# A nanobody interface on a lactamase B domain protein

## The target and its site

The target is a Lactamase_B domain-containing protein from the nematode order Rhabditida, and the sequence used here may represent a single domain of it.

Target sequence: MRAARIYRPYRKLSPHIEVWKTPGHTQHDLSVLVHDVASYGTMAIVGDLIPSEALISEKRDALDEESVWDSAIKRQNANLIICMADWIVPGHGQPFRVLPHYRQKAGCTRLLAQRHNAVKI

The binding site is a largely hydrophobic surface of strands, bordered by loops that offer both nonpolar side chains and polar groups. The binder is a nanobody of 119 residues, numbered sequentially along its chain rather than by an antibody convention.

Starting design: QVQLQESGGGLVQAGGSLRLSCAASGTFDSSLYSGWYRQAPGKQREWVAGILHIGVTFYADFVKGRFTISRDNAKNTVFLQMNSLKPEDTAVYYCNRIIIRGGSLEVPWGKGTQVTVSS

Backbone model:
Amino acid sequence: MRAARIYRPYRKLSPHIEVWKTPGHTQHDLSVLVHDVASYGTMAIVGDLIPSEALISEKRDALDEESVWDSAIKRQNANLIICMADWIVPGHGQPFRVLPHYRQKAGCTRLLAQRHNAVKI
Amino acid sequence: QVQLQESGGGLVQAGGSLRLSCAASGTFDSSLYSGWYRQAPGKQREWVAGILHIGVTFYADFVKGRFTISRDNAKNTVFLQMNSLKPEDTAVYYCNRIIIRGGSLEVPWGKGTQVTVSS
Repeated sequence: MRAARIYRPYRKLSPHIEVWKTPGHTQHDLSVLVHDVASYGTMAIVGDLIPSEALISEKRDALDEESVWDSAIKRQNANLIICMADWIVPGHGQPFRVLPHYRQKAGCTRLLAQRHNAVKI
Repeated sequence: QVQLQESGGGLVQAGGSLRLSCAASGTFDSSLYSGWYRQAPGKQREWVAGILHIGVTFYADFVKGRFTISRDNAKNTVFLQMNSLKPEDTAVYYCNRIIIRGGSLEVPWGKGTQVTVSS
């Protein structure tokens, strides 16, 4: 049930704008994907799901691990966003481009295969 | 709790202009997106325009340069300038935002303002 829900957006606000449920930092976190942004491609607005680029590039969540709702779910949802976005607007700091290295570390080939549309919610 | 209030609607002849406003009140940490939507009787609500906090704007294809979304962050207000209005633009216009409040994203909506374009 829970895994099937995270394979699809919660709500589409426009042809370009999707709201996703991405719990982890809290039980109720949302993220927004904005598609077809000129010069950016797909931008993901994630709040404290991904507080900064440093947490992706260094693979450290030391400051957030003890204060989050579920660190494993947070990591899974952050990795899903990394695999879907070209740019990320983090909770803190400047928007940053998703480098191929970040997608490799997130395991996007396996992650996207695991999240295909095999199950209906 | 964040509340949004649209204003600036009314009756206008085809070819005319209107400027809609969407004022936000309440407390939130940041505002990441503001959008305008419209719904004509018997139709689904459709997206019109949007603006991201980084300043990037988007428009539905039917806008074709006639509408401009803008904002005044000091007044916590988003605008929709509508020019060259057509009868098919007649609808209730709604605004929304994507905000962060208490570390979480929320999507509040306004109650709408009527725009009527006569031929």

Every structure and effect described here comes from computational prediction of the interface, not from measurement.

In the starting design, CDR1 places Leu32 on target Ile45 and Tyr33 on target Ile17. CDR2 covers target Val34, Val37, Met43 and Val89, while CDR3 lies against target Leu13, Leu30, Ser31 and Val32. From the framework, Trp47 meets target Ser14, Pro15 and His16. Each mutant is made from the working design, meaning the best binder so far, and is compared with it. All mutations are in the nanobody.

## CDR3 along the strands

The first mutant changes leucine 105 to histidine, replacing a CDR3 side chain that rests on target Leu30 and Ser31. The mutation is predicted to reduce affinity. No reliable binding pose emerges, so new contacts cannot be assigned, but a polar imidazole ring may be a poor substitute for an aliphatic group here.

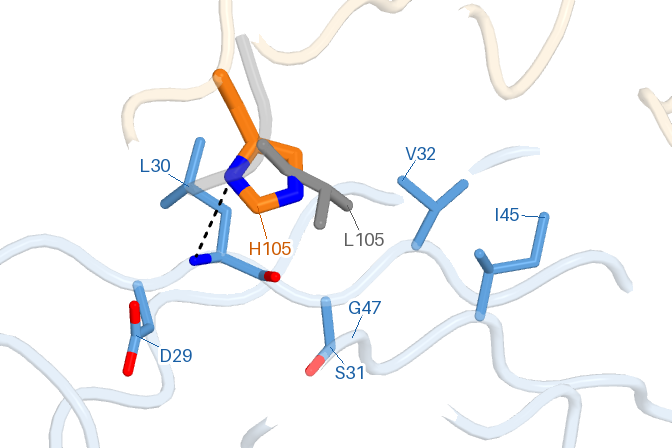
Leucine 105 to histidine, with the old side chain in gray, the new one in orange, and target residues including Leu30, Ser31 and Val32 in blue. These views use one predicted model apiece and draw its polar contacts as dashes; some don't hold up in repeat predictions, and the text doesn't count them.

Nearby, valine 107 to serine alters a residue that lies against target Leu13. When binding is modelled, the mutation hurts it. The mutant's placement is uncertain; a small hydroxyl side chain probably covers the target leucine less well than valine does.

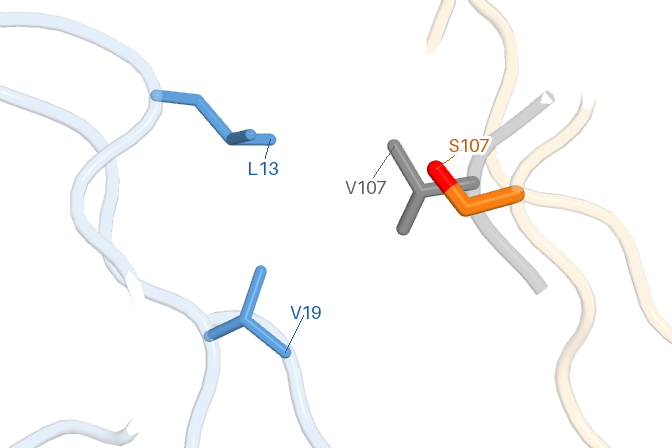
Valine 107 to serine, beside target Leu13 and Val19.

## CDR2 at the edge of the site

Phenylalanine 58 to tyrosine adds a hydroxyl to a CDR2 ring that sits on target Val34 and Val37. Carrying it, the nanobody is predicted to bind more strongly, and this mutant becomes the working design. Tyr58 lies against target His16 and Val37 and forms a hydrogen bond to the backbone of target Asp36, while binder His53 loses its packing on target Val89. Either the new bond or the altered seating of the ring could account for the gain in this setting.

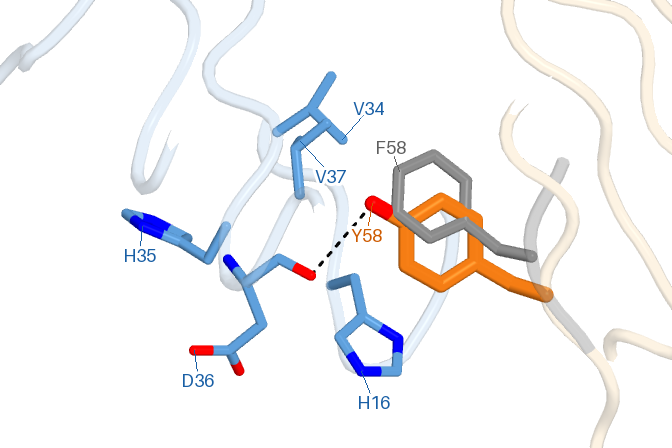
Phenylalanine 58 to tyrosine, with target His16, Val34, Asp36 and Val37.

Isoleucine 54 to serine shortens a CDR2 residue that, in the working design, leans on target Tyr40. The computed effect is a large loss of affinity. The complex cannot be modelled with confidence, though removing a substantial nonpolar group from beside an aromatic ring is a plausible cause.

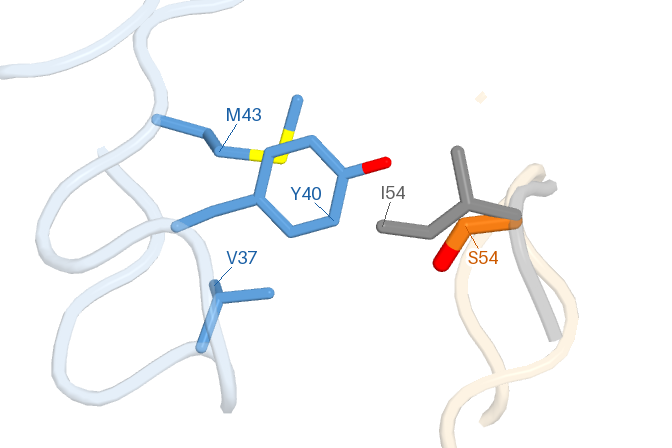
Isoleucine 54 to serine, laid onto the earlier design's pose near target Val37, Tyr40 and Met43.

Leucine 52 to isoleucine moves the branch point of a CDR2 side chain that contacts target Val34 and Val37. Modelled binding suffers. The pose shifts, Ile52 only grazes target Val34, and the backbone hydrogen bond between binder Gly103 and target Asp48 disappears. Since the isomers are alike in size and hydrophobicity, shape seems to matter here.

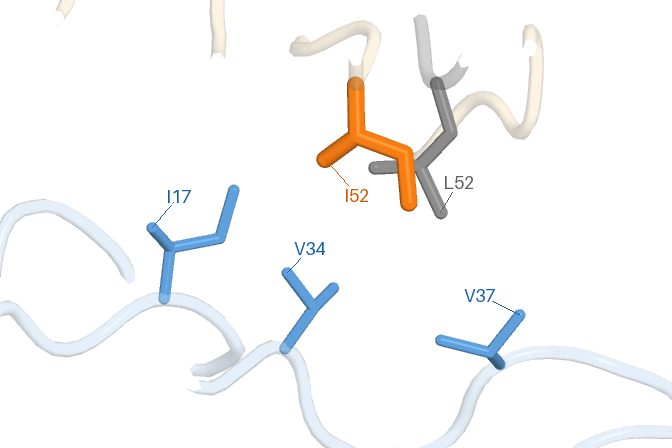
Leucine 52 to isoleucine, with target Ile17, Val34 and Val37.

Tyrosine 58 to serine removes the phenol group that meets target His16 and Val37 and bonds to the backbone of target Asp36. This mutant is expected to be a far weaker binder than the working design. It has no dependable pose, but serine presumably can neither fill the ring's space nor carry its hydroxyl as far.

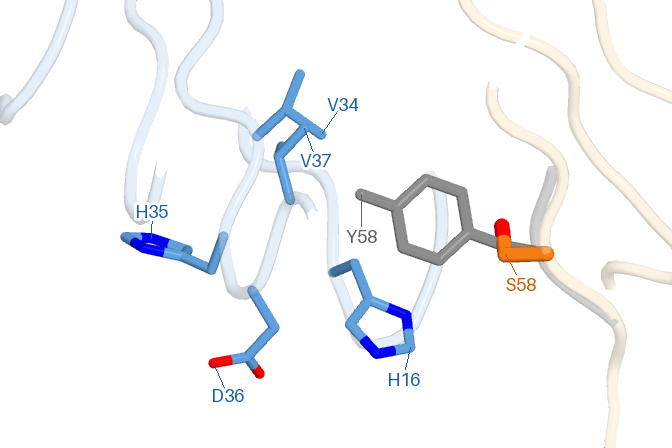
Tyrosine 58 to serine, superimposed on the earlier design's pose beside target His16, Asp36 and Val37.

## The base of CDR3

Asparagine 96 to aspartate puts a negative charge on a CDR3 residue that only brushes target Leu13. The prediction is a sharp fall in affinity. Asp96 makes no consistent contact with the target, although binder His53 regains its packing on target Val89. These contacts do not explain the loss; one possibility is that a charge is costly in partly buried surroundings.

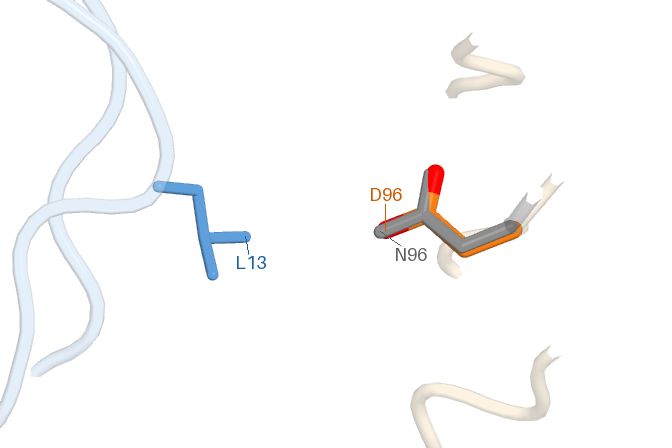
Asparagine 96 to aspartate, near target Leu13.

Isoleucine 98 to leucine reshapes a CDR3 side chain that sits on target Val32. In the modelled complex, this hurts binding badly. No trustworthy arrangement of the partners is found, and with hydrophobicity essentially unchanged, the loss may reflect a need for isoleucine's particular shape.

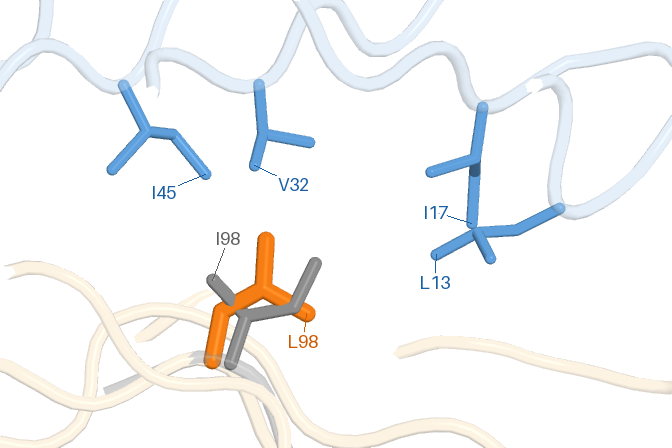
Isoleucine 98 to leucine, among target Leu13, Ile17, Val32 and Ile45.

## CDR2 and CDR3 across the hydrophobic face

Tyrosine 58 to asparagine puts a short amide in place of the side chain that reaches target His16, Val37 and the Asp36 backbone. With it, the nanobody is predicted to bind far more weakly. Asn58 makes only glancing contact with target His35, Asp36 and Val37. In CDR3, Gly103 loses its hydrogen bond to target Asp48 and Leu105 comes off target Val32, suggesting that the ring helps seat more than its own loop.

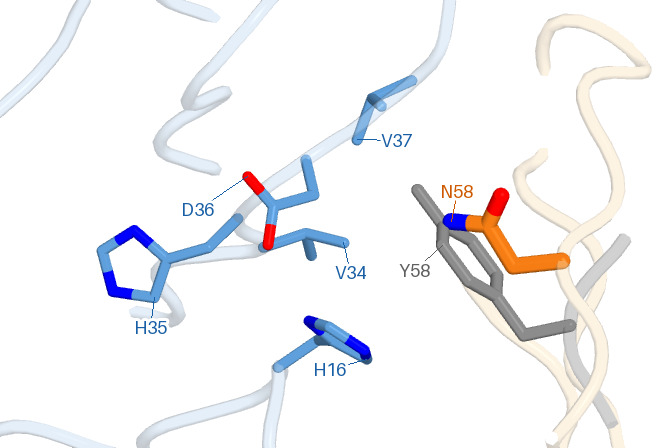
Tyrosine 58 to asparagine, with target His16, His35, Asp36 and Val37.

Histidine 53 to phenylalanine replaces a polar CDR2 ring that scarcely reaches target Val89 and Pro95. The mutation is predicted to enhance affinity, and it joins Tyr58 in the working design. Phe53 packs against target Met43, Val89 and Pro95. All are nonpolar, so a somewhat larger hydrocarbon ring probably covers them better, with no ring nitrogens to withdraw from water.

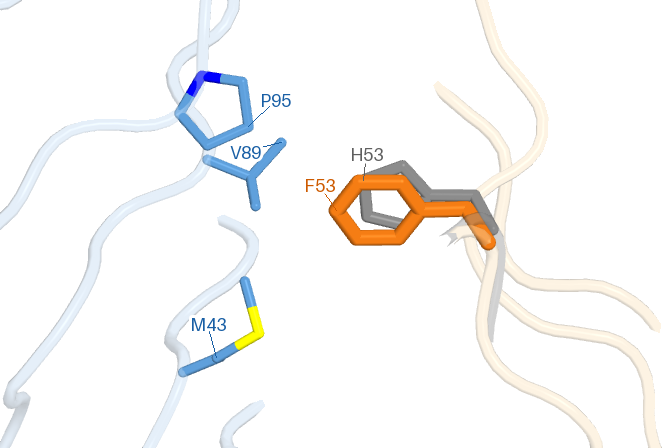
Histidine 53 to phenylalanine, beside target Met43, Val89 and Pro95.

Isoleucine 98 to tryptophan enlarges a residue that now nestles among target Leu13, Val32 and Ile45. Computed binding is severely impaired. The mutant cannot be placed reliably, and the likeliest reading is that the indole is too bulky for this space.

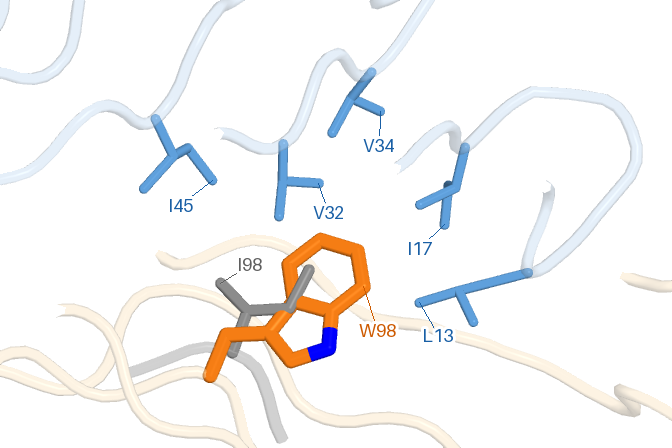
Isoleucine 98 to tryptophan, with target Leu13, Ile17, Val32, Val34 and Ile45.

Leucine 52 to threonine introduces a shorter, more polar residue where leucine spans target Val34 and Val37. The result is expected to be a weaker binder. Thr52 hardly meets target Val34. Elsewhere, binder Ile54 gains packing on target Val37 and binder Tyr58 on target Asp36, but binder Phe53 leaves target Val89 and binder Leu105 leaves target Leu30. Like isoleucine, threonine branches close to the backbone and may lack leucine's bulk farther out.

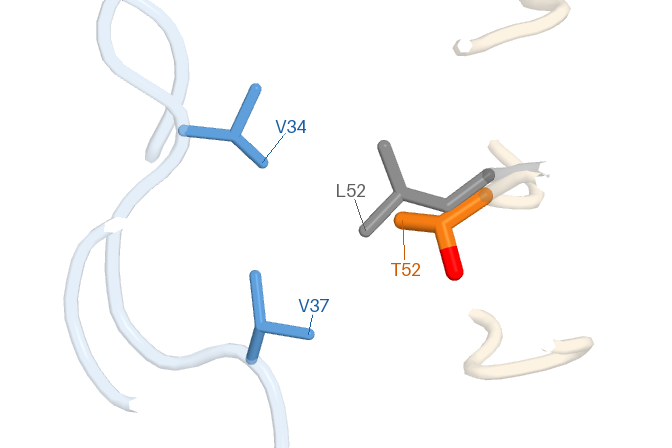
Leucine 52 to threonine, next to target Val34 and Val37.

Tyrosine 58 to leucine substitutes an aliphatic group for the residue that rests on target His16 and bonds to the backbone of target Asp36. Predicted affinity drops steeply. Leu58 keeps the His16 contact without the hydrogen bond. Binder Ile54 takes over target Met43 from binder Phe53, and binder Val56 picks up target Val37. Hydrophobicity alone appears unable to replace a flat aromatic ring here.

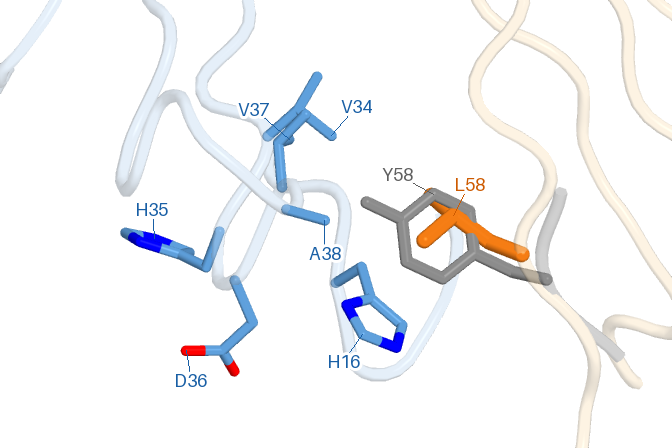
Tyrosine 58 to leucine, with target His16 and the stretch from Val34 to Ala38.

Isoleucine 98 to leucine is now made in the design containing Phe53, where the isoleucine touches target Leu13, Val32 and Ile45. It again does great harm to modelled binding. Leu98 retains only target Val32, and binder Leu105 loses target Ile45. This supports the inference that isoleucine's branching lets it bridge residues that its isomer cannot.

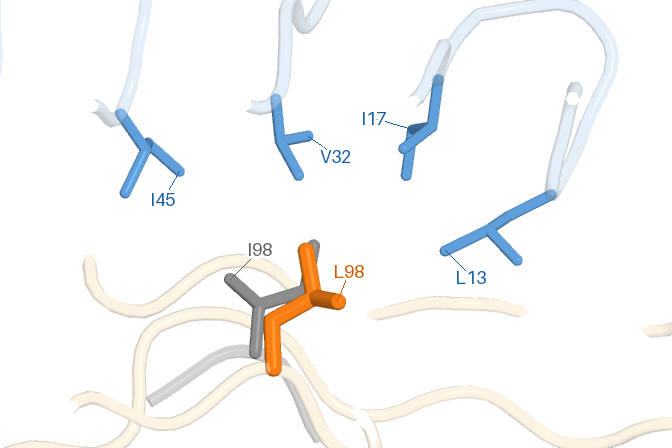
Isoleucine 98 to leucine, shown with target Leu13, Ile17, Val32 and Ile45.

Leucine 52 to tyrosine brings an aromatic ring to the position facing target Val34 and Val37. Carrying it, the nanobody is predicted to be a much weaker binder. Its pose is unresolved, but crowding is a reasonable explanation: together with isoleucine and threonine, tyrosine points to a space closely matched to leucine.

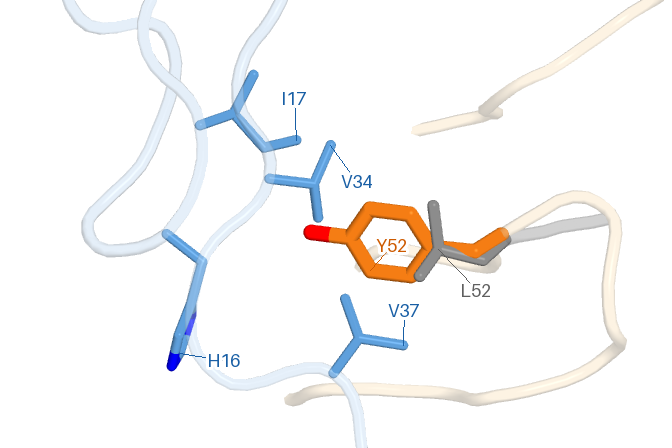
Leucine 52 to tyrosine, near target His16, Ile17, Val34 and Val37.

Leucine 105 to valine trims a CDR3 side chain that now contacts target Leu30, Ser31, Val32 and Ile45. Computed affinity rises, and the mutation is carried into the working design. Val105 keeps target Leu30 and Ile45, gives up Ser31 and Val32, and gains Val46. The compact side chain may simply sit better here, while preserving the aliphatic character that histidine lacks.

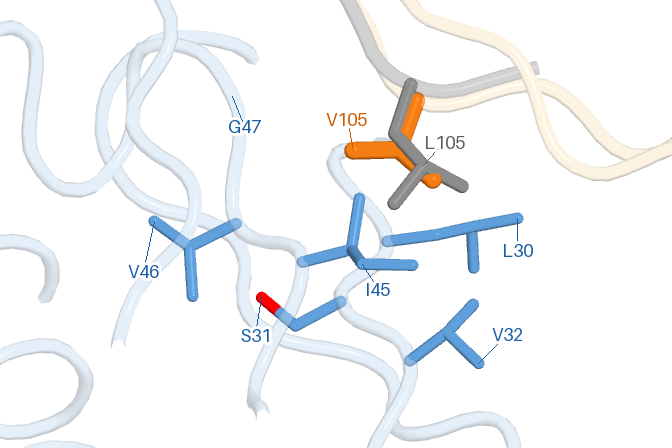
Leucine 105 to valine, with target Leu30, Ser31, Val32, Ile45 and Val46.

Isoleucine 98 to glutamine places a flexible amide where isoleucine bridges target Leu13, Val32 and Ile45. Binding, as modelled, deteriorates greatly. Gln98 packs only against target Val32, and its polar end is probably poorly satisfied among hydrocarbon side chains.

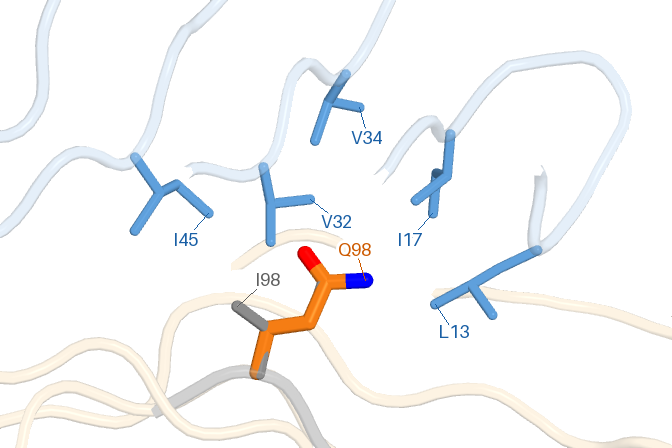
Isoleucine 98 to glutamine, among target Leu13, Ile17, Val32, Val34 and Ile45.

Tyrosine 58 to phenylalanine restores the starting residue, in place of one that lies on target His16 and bonds to the backbone of target Asp36. This mutant is expected to bind about as well as the working design, which keeps its tyrosine. Phe58 contacts target His16, Val34, Asp36 and Val37, and binder Val56 gains target Val37. Broader packing may offset the missing hydrogen bond, so tyrosine's earlier advantage seems to depend on the rest of the interface.

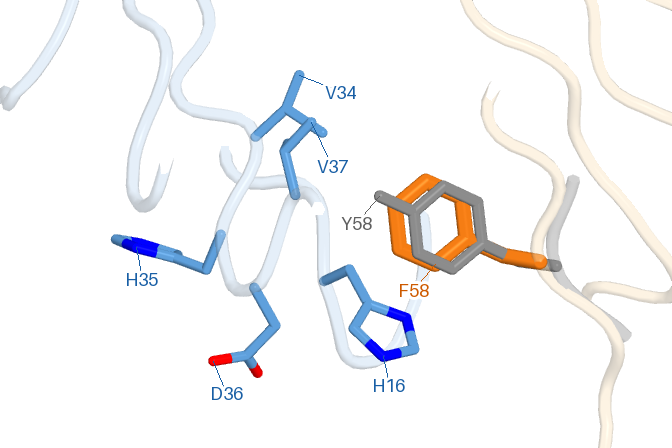
Tyrosine 58 to phenylalanine, beside target His16, Val34, Asp36 and Val37.

## The interface as a whole

The best design overall combines phenylalanine 58 to tyrosine, histidine 53 to phenylalanine and leucine 105 to valine. It is predicted to bind far better than the starting design, and its interface is modelled with confidence.

Final design: QVQLQESGGGLVQAGGSLRLSCAASGTFDSSLYSGWYRQAPGKQREWVAGILFIGVTYYADFVKGRFTISRDNAKNTVFLQMNSLKPEDTAVYYCNRIIIRGGSVEVPWGKGTQVTVSS

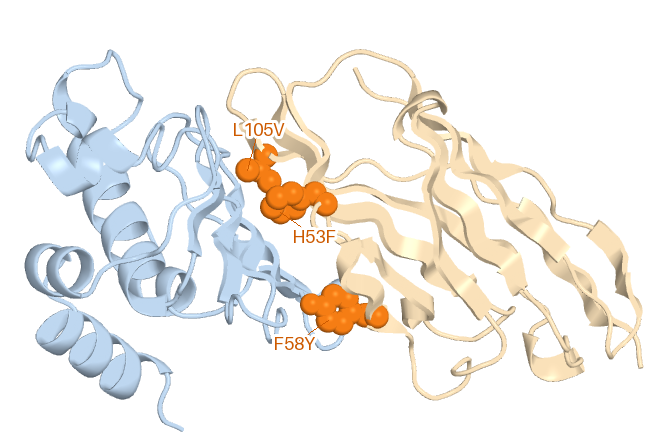
The final complex, with the target in pale blue, the binder in pale orange, and the side chains that differ from the start as orange spheres.

In this complex, CDR1 sets Leu32 on target Ile45 and Val89, and Tyr33 on target Ile17. Framework Trp47 covers target Ser14 and Pro15, while framework Tyr37 packs against target Leu13 and forms a hydrogen bond to its backbone. In CDR3, Ile100 meets target Ile45, and Gly103 bonds backbone to backbone with target Asp48. These binder positions are not varied, so their preferences remain untested.

The predictions favor a binder that covers this target's hydrophobic face with closely fitted nonpolar side chains. In CDR2, that means leucine at 52 against target Val34 and Val37, phenylalanine at 53 against target Met43, Val89 and Pro95, and isoleucine rather than serine at 54 beside target Tyr40. Position 58 calls for an aromatic ring near target His16, with tyrosine and phenylalanine about equal in the final setting. In CDR3, the predictions favor isoleucine at 98 among target Leu13, Val32 and Ile45, a compact valine at 105, valine rather than serine at 107, and neutral asparagine at 96.

They disfavor small or polar replacements at the hydrophobic contacts, loss of the ring at 58, a negative charge at 96, and bulky aromatics at 52 or 98. Even exchanging leucine and isoleucine lowers predicted affinity at 52 and 98, where the shape of a side chain appears to matter as well as its hydrophobicity.